Researcher: The target is acetyl-coenzyme A synthetase from Peptococcaceae, possibly just one domain of it. How does the starting 65-residue minibinder sit on it?

Target: MGVCSLRAVQEEMGLIDGRQRDGIVVDRQFVSYFLIESALLEYPGVIEAGAVSDCVDRQDPAESQVLRIFLSLDDSVKVDFEALQEGVKEYIRRKFGFKGPIIVREREKLPMTRSGKIMRTILKEWS

Starting binder: SIIDRIIEKMTMKDLLALYRILFRRLVEARYQGKNKKEAKIIRRILYKLRFRMFEVVEEWIRENQ

This is the structural model for those sequences.
């Protein structure tokens, strides 16, 4: 039996559920942080990725978004981190169309829950 | 890809079981610090599994409204 009851499914989702509904708005479309992180894991040299955003203008949050990306990297690409930053920014702009500021930071390890999900509250504190 | 086709056919029970196995391996790889290629591969698969499990749950909810 591969199907659990609805209650059991909801409990299992609590173990695996990311903040799939957390994200940015690009051209009036929602783009989840989960999708951004998944795309970043395809980029050469990226081992782990975490994404969050904030806004510069609280009166116009959707139009003043800043995307903050935290990466754990393979050692081979750390030598020229500035080039990697620009490549990652360009990759994200092309893939998702985000036009606001993108800030890329490197971390040795990203904060992870006991179920393997990125702890975005900590990422926001790092911003 | 062949991984995507395999995941598409898995039951929720199998998806969760594989997730737990791979997550345990990911924690080990992260702790060791020397298995970065393995960690990246495992991370990519875990994201695919999470995405698939969300799809399965959404389908269940729609069918059981």
């Amino acid at each position: 039996m591969g199907v659990c009851s609805l209650r059991a499914v909801q409990e299992e989702m609590g173990l695996i559920d990311g903040r799939q509904r957390d994200g940015i708005v690009v051209d009036r479309q929602f783009v989840s942080y989960f999708l951004i992180e998944s795309a970043l894991l395809e980029y050469p040299g990226v081992i782990e990725a975490g994404a969050v955003s904030d806004c510069v203008d609280r009166q116009d949050p959707a139009e003043s978004q800043v995307l903050r990306i935290f990466l754990s990297l393979d050692d081979s690409v750390k030598v020229d981190f500035e080039a990697l930053q620009e490549g990652v920014k360009e990759y994200i702009r092309r893939k998702f169309g985000f036009k606001g500021p993108i800030i890329v930071r490197e971390r040795e390890k990203l904060p992870m829950t006991r179920s393997g999900k990125i702890m975005r509250t900590i990422l926001k504190e790092w911003s | 890809s062949i991984i995507d086709r395999i995941i598409e056919k898995m039951t929720m029970k199998d998806l969760l079981a594989l997730y737990r196995i791979l997550f345990r391996r990911l924690v080990e790889a992260r702790y060791q610090g020397k298995n970065k290629k393995e960690a990246k591969i495992i991370r990519r698969i875990l994201y695919k599994l999470r995405f698939r499990m969300f799809e399965v749950v959404e389908e269940w909810i729609r069918e059981n409204q």

Modeller: It leans on its second and third helices. From the second, Phe23 lies against the target's Met112–Gly116 loop and Arg30 forms a salt bridge with target Glu48. From the third, Lys40 hydrogen-bonds to target backbone and Tyr47 rests on the target helix carrying Phe34 and Leu41. All structures and outcomes here are computed predictions, with no binding measured.

Researcher: What does the first step, R30K+F51L, do?

Modeller: It underperforms in silico. Binder Arg30 normally holds target Glu48 and nearby backbone, while Phe51 touches target Phe34. The variant has no reliable placement, and either mutation could be responsible.

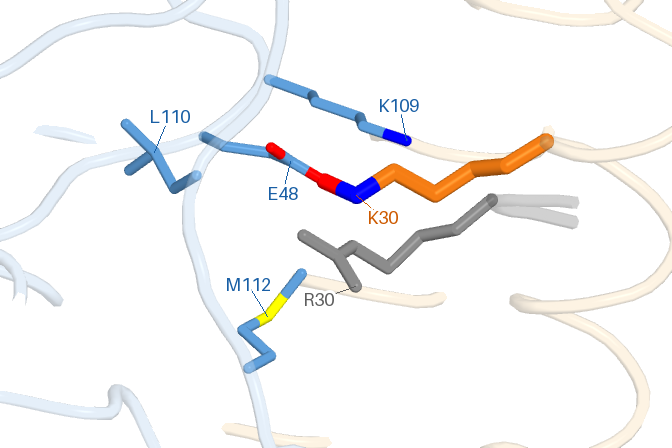
R30K near target Glu48, Lys109, Leu110 and Met112, with the old side chain gray, the new one orange and target residues blue. Dashes in these pictures mark polar contacts in a single prediction; some don't hold up in repeat predictions, and the text doesn't count them.

Researcher: And L26Y+F54D?

Modeller: Predicted binding is greatly improved, making this the parent. Binder Leu26 only grazes target Met112, whereas Tyr26 hydrogen-bonds to target Glu48. In the third helix, Asp54 replaces a loosely engaged phenylalanine and bonds to the backbone of target Ile16. Both turn weak contacts into polar ones, so the credit cannot be divided.

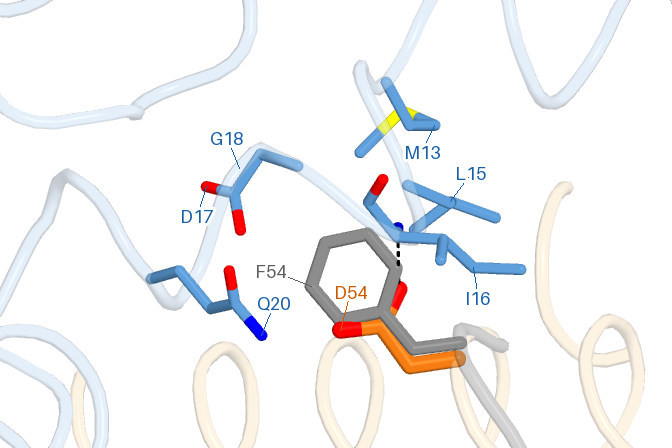
F54D beside target Met13, Leu15, Ile16, Asp17, Gly18 and Gln20.

Researcher: What about K40R?

Modeller: Predicted binding is essentially unchanged, and the parent stays. Binder Lys40 donates hydrogen bonds to the backbone of target Leu41, Tyr43 and Val46, and arginine keeps the latter two. Either positive side chain seems to suit these carbonyls.

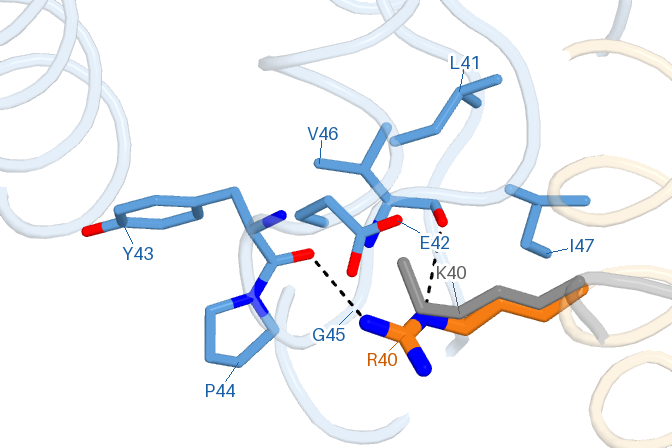
K40R against the target stretch from Leu41 to Ile47.

Researcher: How does R20N fare?

Modeller: It is about level by the score and is not kept. Binder Arg20, in the second helix, pairs with target Glu12, while asparagine finds no lasting partner. That salt bridge appears dispensable.

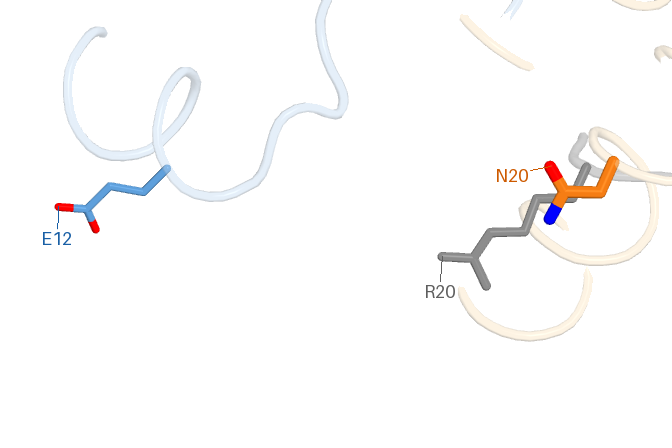
R20N with target Glu12.

Researcher: And K13I+R30H+E58F?

Modeller: This underperforms badly in silico. In the parent, binder Lys13 has no stable contact, Glu58 touches target Ile16, and Arg30 pairs with target Glu48 and Glu108. The variant cannot be placed with confidence. Shorter, mostly neutral histidine plausibly fails to replace those salt bridges, though the other mutations may contribute.

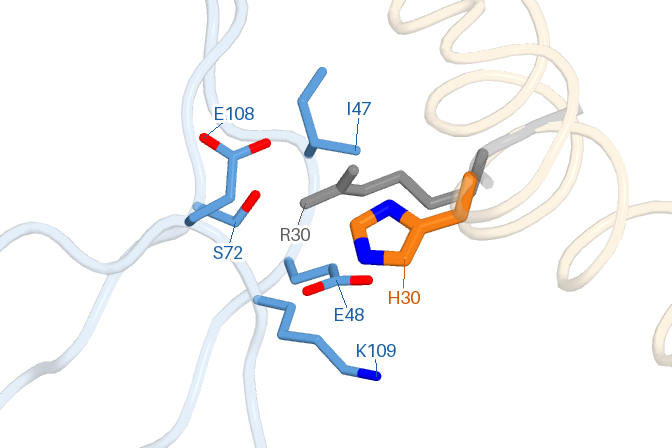
R30H laid onto the parent's pose, near target Ile47, Glu48, Ser72, Glu108 and Lys109.

Researcher: What happens with R43M?

Modeller: It outperforms the parent in silico and replaces it. Methionine, in the binder's third helix, gives up arginine's hydrogen bond to the backbone of target Gly116 but still nestles against target Leu41 and Met112. A flexible, uncharged chain probably suits those greasy neighbours better.

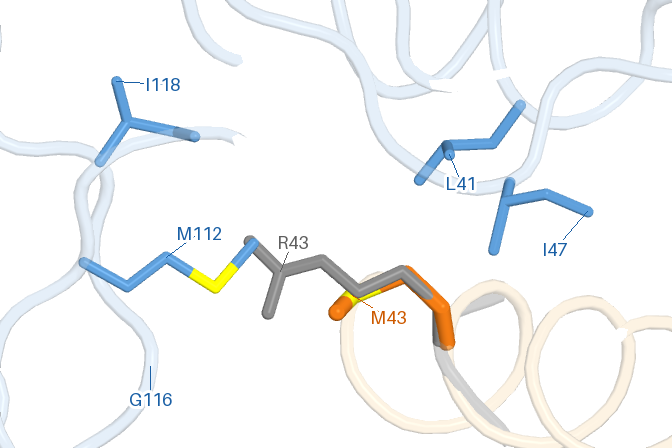
R43M among target Leu41, Ile47, Met112, Gly116 and Ile118.

Researcher: And F23Y?

Modeller: Predicted binding hardly moves, so Phe23 stays. The binder's tyrosine still lies on target Ser115 and Gly116 but loses Arg114, and its hydroxyl gains no hydrogen bond.

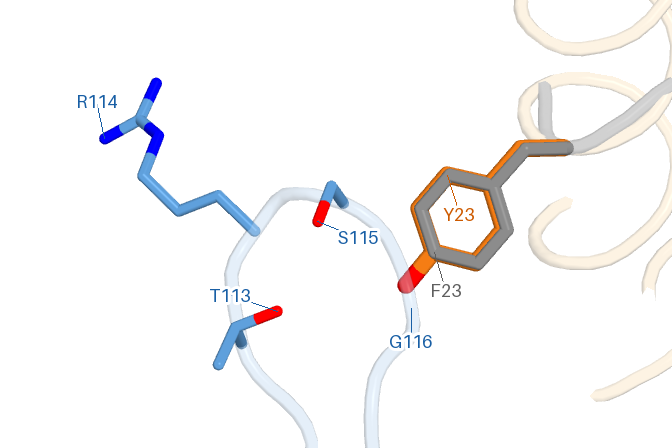
F23Y beside the target loop from Thr113 to Gly116.

Researcher: What of F23L+K40R+M43F?

Modeller: It is far inferior by the score. No dependable pose remains to show the parent's contacts with the target's Ser115 loop, Val46 or Leu41. K40R alone is tolerated, so suspicion falls on the other two. A rigid ring might crowd the space binder Met43 fills, but that is untested alone.

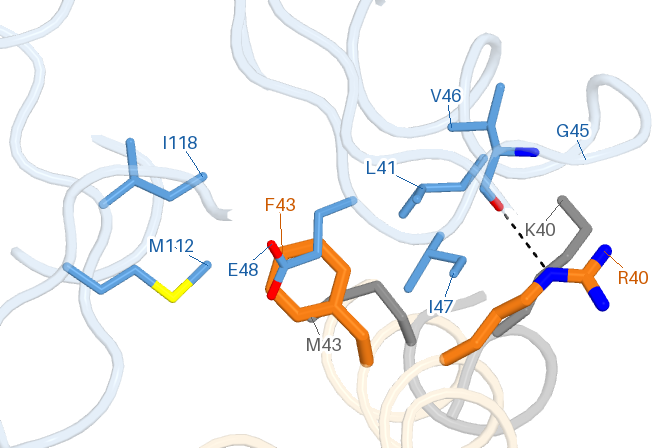
K40R and M43F near target Leu41, Val46, Ile47, Glu48 and Met112.

Researcher: And Y31N+F51M+E58N?

Modeller: Predicted binding is sharply reduced. Binder Tyr31 hydrogen-bonds to target Glu48 and leans on Lys109, and asparagine does neither. Met51 touches target Leu35 instead of Arg19 and Phe34, while Asn58 loses a marginal contact with target Arg19. Removing two aromatic rings may be the cost, though neither change is isolated.

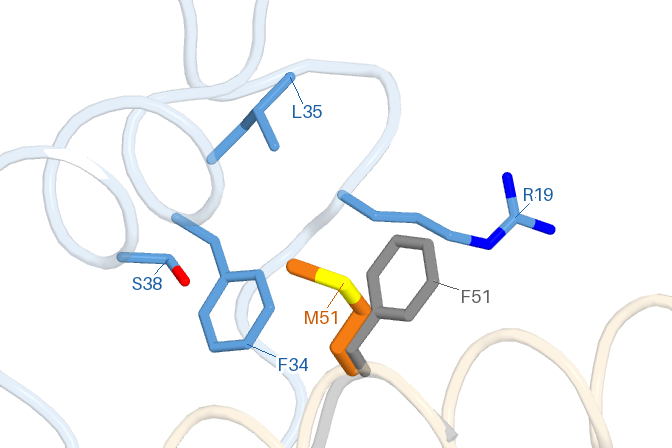
F51M near target Arg19, Phe34, Leu35 and Ser38.

Researcher: What does R30L do alone?

Modeller: It underperforms severely in silico. Leucine cannot reproduce binder Arg30's salt bridge to target Glu48 or its hydrogen bonds to target Ser72 and the Glu108 backbone, and the pose becomes uncertain. As a single mutation, it is direct evidence that the model depends on this arginine.

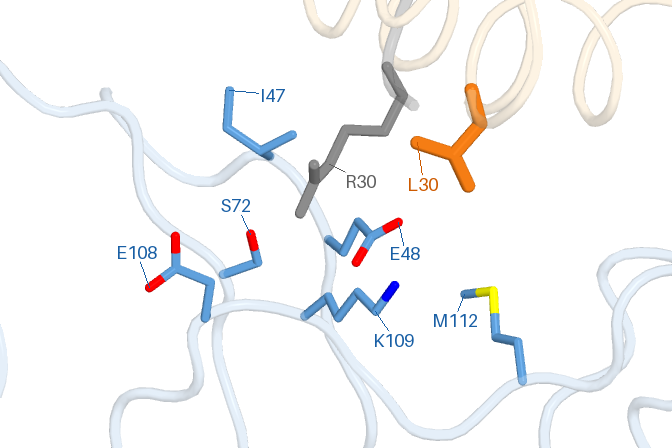
R30L near target Ile47, Glu48, Ser72, Glu108, Lys109 and Met112.

Researcher: And R30W+M43K+F51I?

Modeller: By the score it is much inferior, with no trustworthy placement. The binder loses Arg30's charge beside target Glu48, regains a charge near target Leu41 and Met112, and drops the ring touching target Phe34. Losing the arginine could be enough by itself.

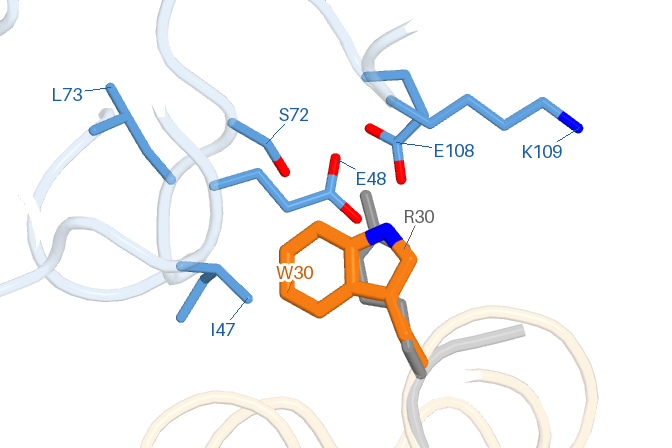
R30W laid onto the parent's pose, near target Ile47, Glu48, Ser72, Leu73, Glu108 and Lys109.

Researcher: How about L16A+Y47F+D54S?

Modeller: Predicted binding is heavily reduced. Binder Phe47 keeps tyrosine's packing along the target helix but lacks the hydroxyl that bonds to target Glu37. Ala16 touches target Val9 instead of Met13, and Ser54 only brushes target Leu15, where aspartate sat more closely. The missing hydrogen bond is one possible cause among these.

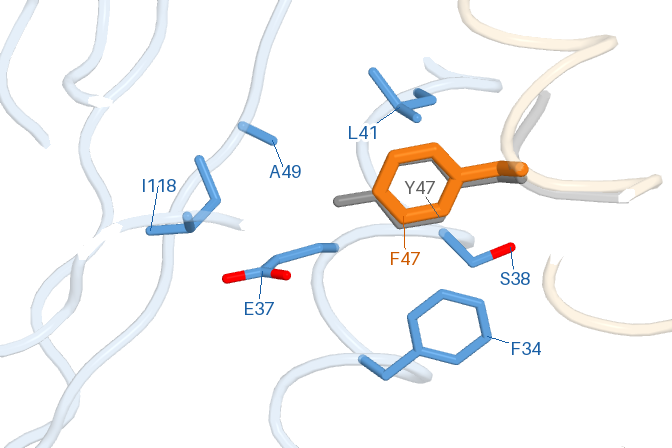
Y47F against target Phe34, Glu37, Ser38, Leu41, Ala49 and Ile118.

Researcher: And L16E+A39Q+K40R?

Modeller: It is superior by the score and becomes the parent. Binder Glu16 gives up leucine's contact with target Met13, and Gln39, like alanine, just skims target Ile47. Arg40 bonds to the backbone of target Glu42, Tyr43 and Val46. The pose also shifts, bringing binder Arg30 to the backbone of target Leu110 and breaking Tyr31's bond to target Glu48. These contacts do not clearly explain the gain.

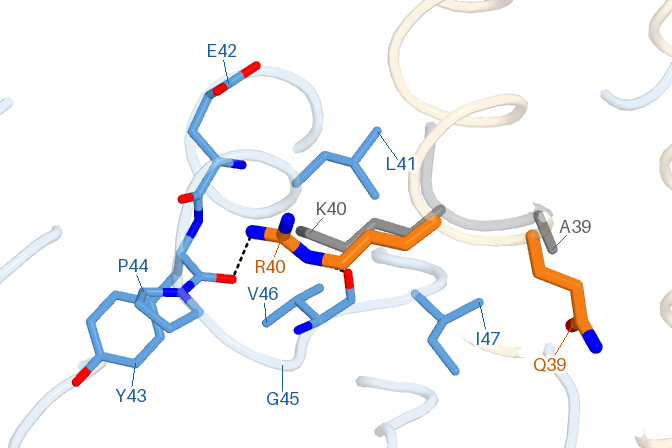
K40R and A39Q along the target stretch from Leu41 to Ile47.

Researcher: What about V27F?

Modeller: It underperforms in silico and is set aside. Neither side chain at this spot in the binder's second helix holds a target contact, so the interface offers no explanation.

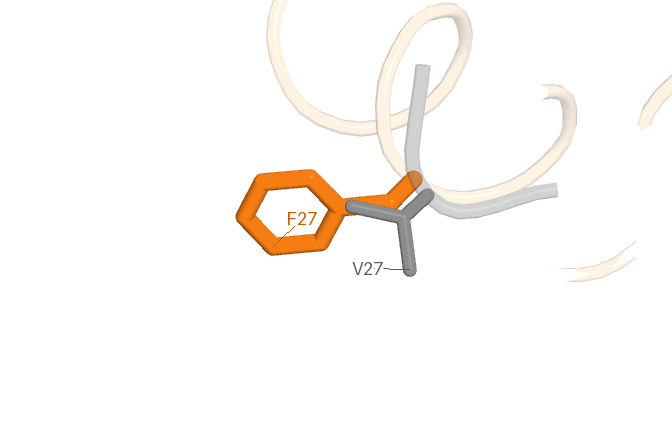
V27F, with no target residue close enough to be drawn.

Researcher: And E16T+R30W?

Modeller: Predicted binding is much reduced, and the variant has no convincing pose. Binder Glu16 has no steady contact to lose, whereas Arg30 holds target Glu48, Lys109 and Leu110. Replacing arginine is again the likelier cause.

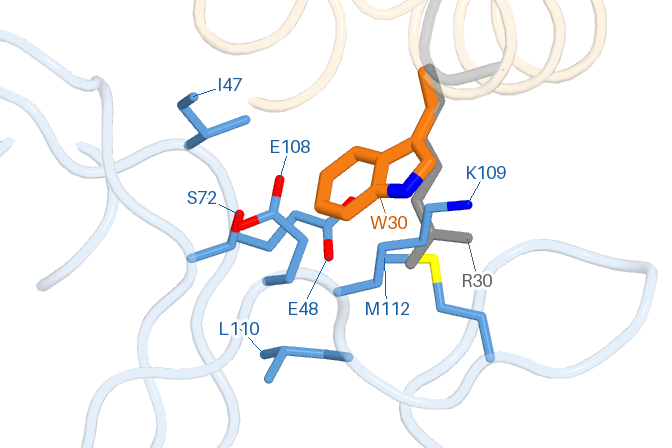
R30W laid onto the parent's pose, near target Glu48, Ser72, Glu108, Lys109, Leu110 and Met112.

Researcher: What does F23L+V27F+D54M give?

Modeller: It outperforms the parent in silico and is kept. Binder Leu23 retains target Ser115 and Gly116 while losing Arg114, and Phe27 now reaches target Met112. Since V27F alone underperforms, the smaller Leu23 may make room for the ring one turn away. Met54 replaces an aspartate that has lost its contacts and settles on target Glu12 and Met13, while binder Arg50 gains a salt bridge to that Glu12. No single mutation can claim the gain.

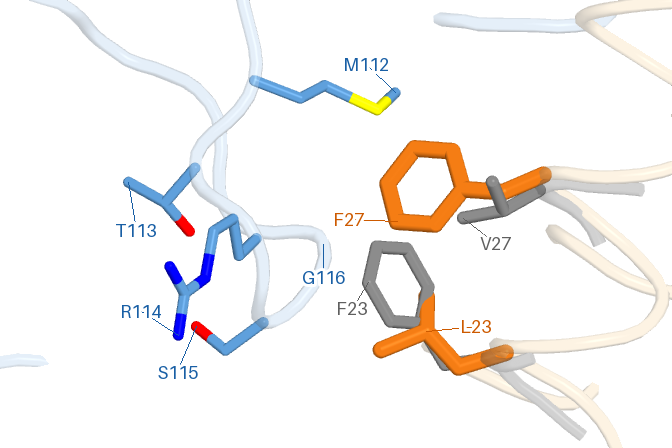
F23L and V27F beside the target loop from Met112 to Gly116.

Researcher: Which design is best overall?

Modeller: That one, which carries L16E+F23L+L26Y+V27F+A39Q+K40R+R43M+F54M. It is far superior to the start by the score, and its predicted interface is confident.

Final binder: SIIDRIIEKMTMKDLEALYRILLRRYFEARYQGKNKKEQRIIMRILYKLRFRMMEVVEEWIRENQ

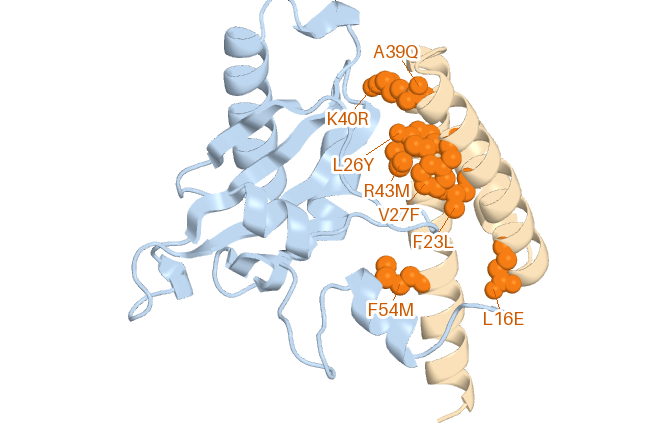
The whole final complex, with the target pale blue, the binder pale orange and side chains that differ from the start as orange spheres.

Researcher: So what does this target want from a binder?

Modeller: The predictions favor arginine at binder position 30, paired with target Glu48, and tyrosine at 26 bonding to the same glutamate. Position 40 takes lysine or arginine against target backbone, while 43 prefers methionine to arginine between target Leu41 and Met112. The best design also keeps Tyr47 and Phe51 on the target's Phe34 helix, combines Leu23 with Phe27 at the target's Met112 loop, and puts Met54 by target Met13, although the evidence for these comes from combined mutations.

Above all, the predictions argue against replacing binder Arg30, since every variant without it loses a reliable pose. They also discourage adding Phe27 alone and, less certainly, removing Tyr47's hydroxyl or the rings at 31 and 51.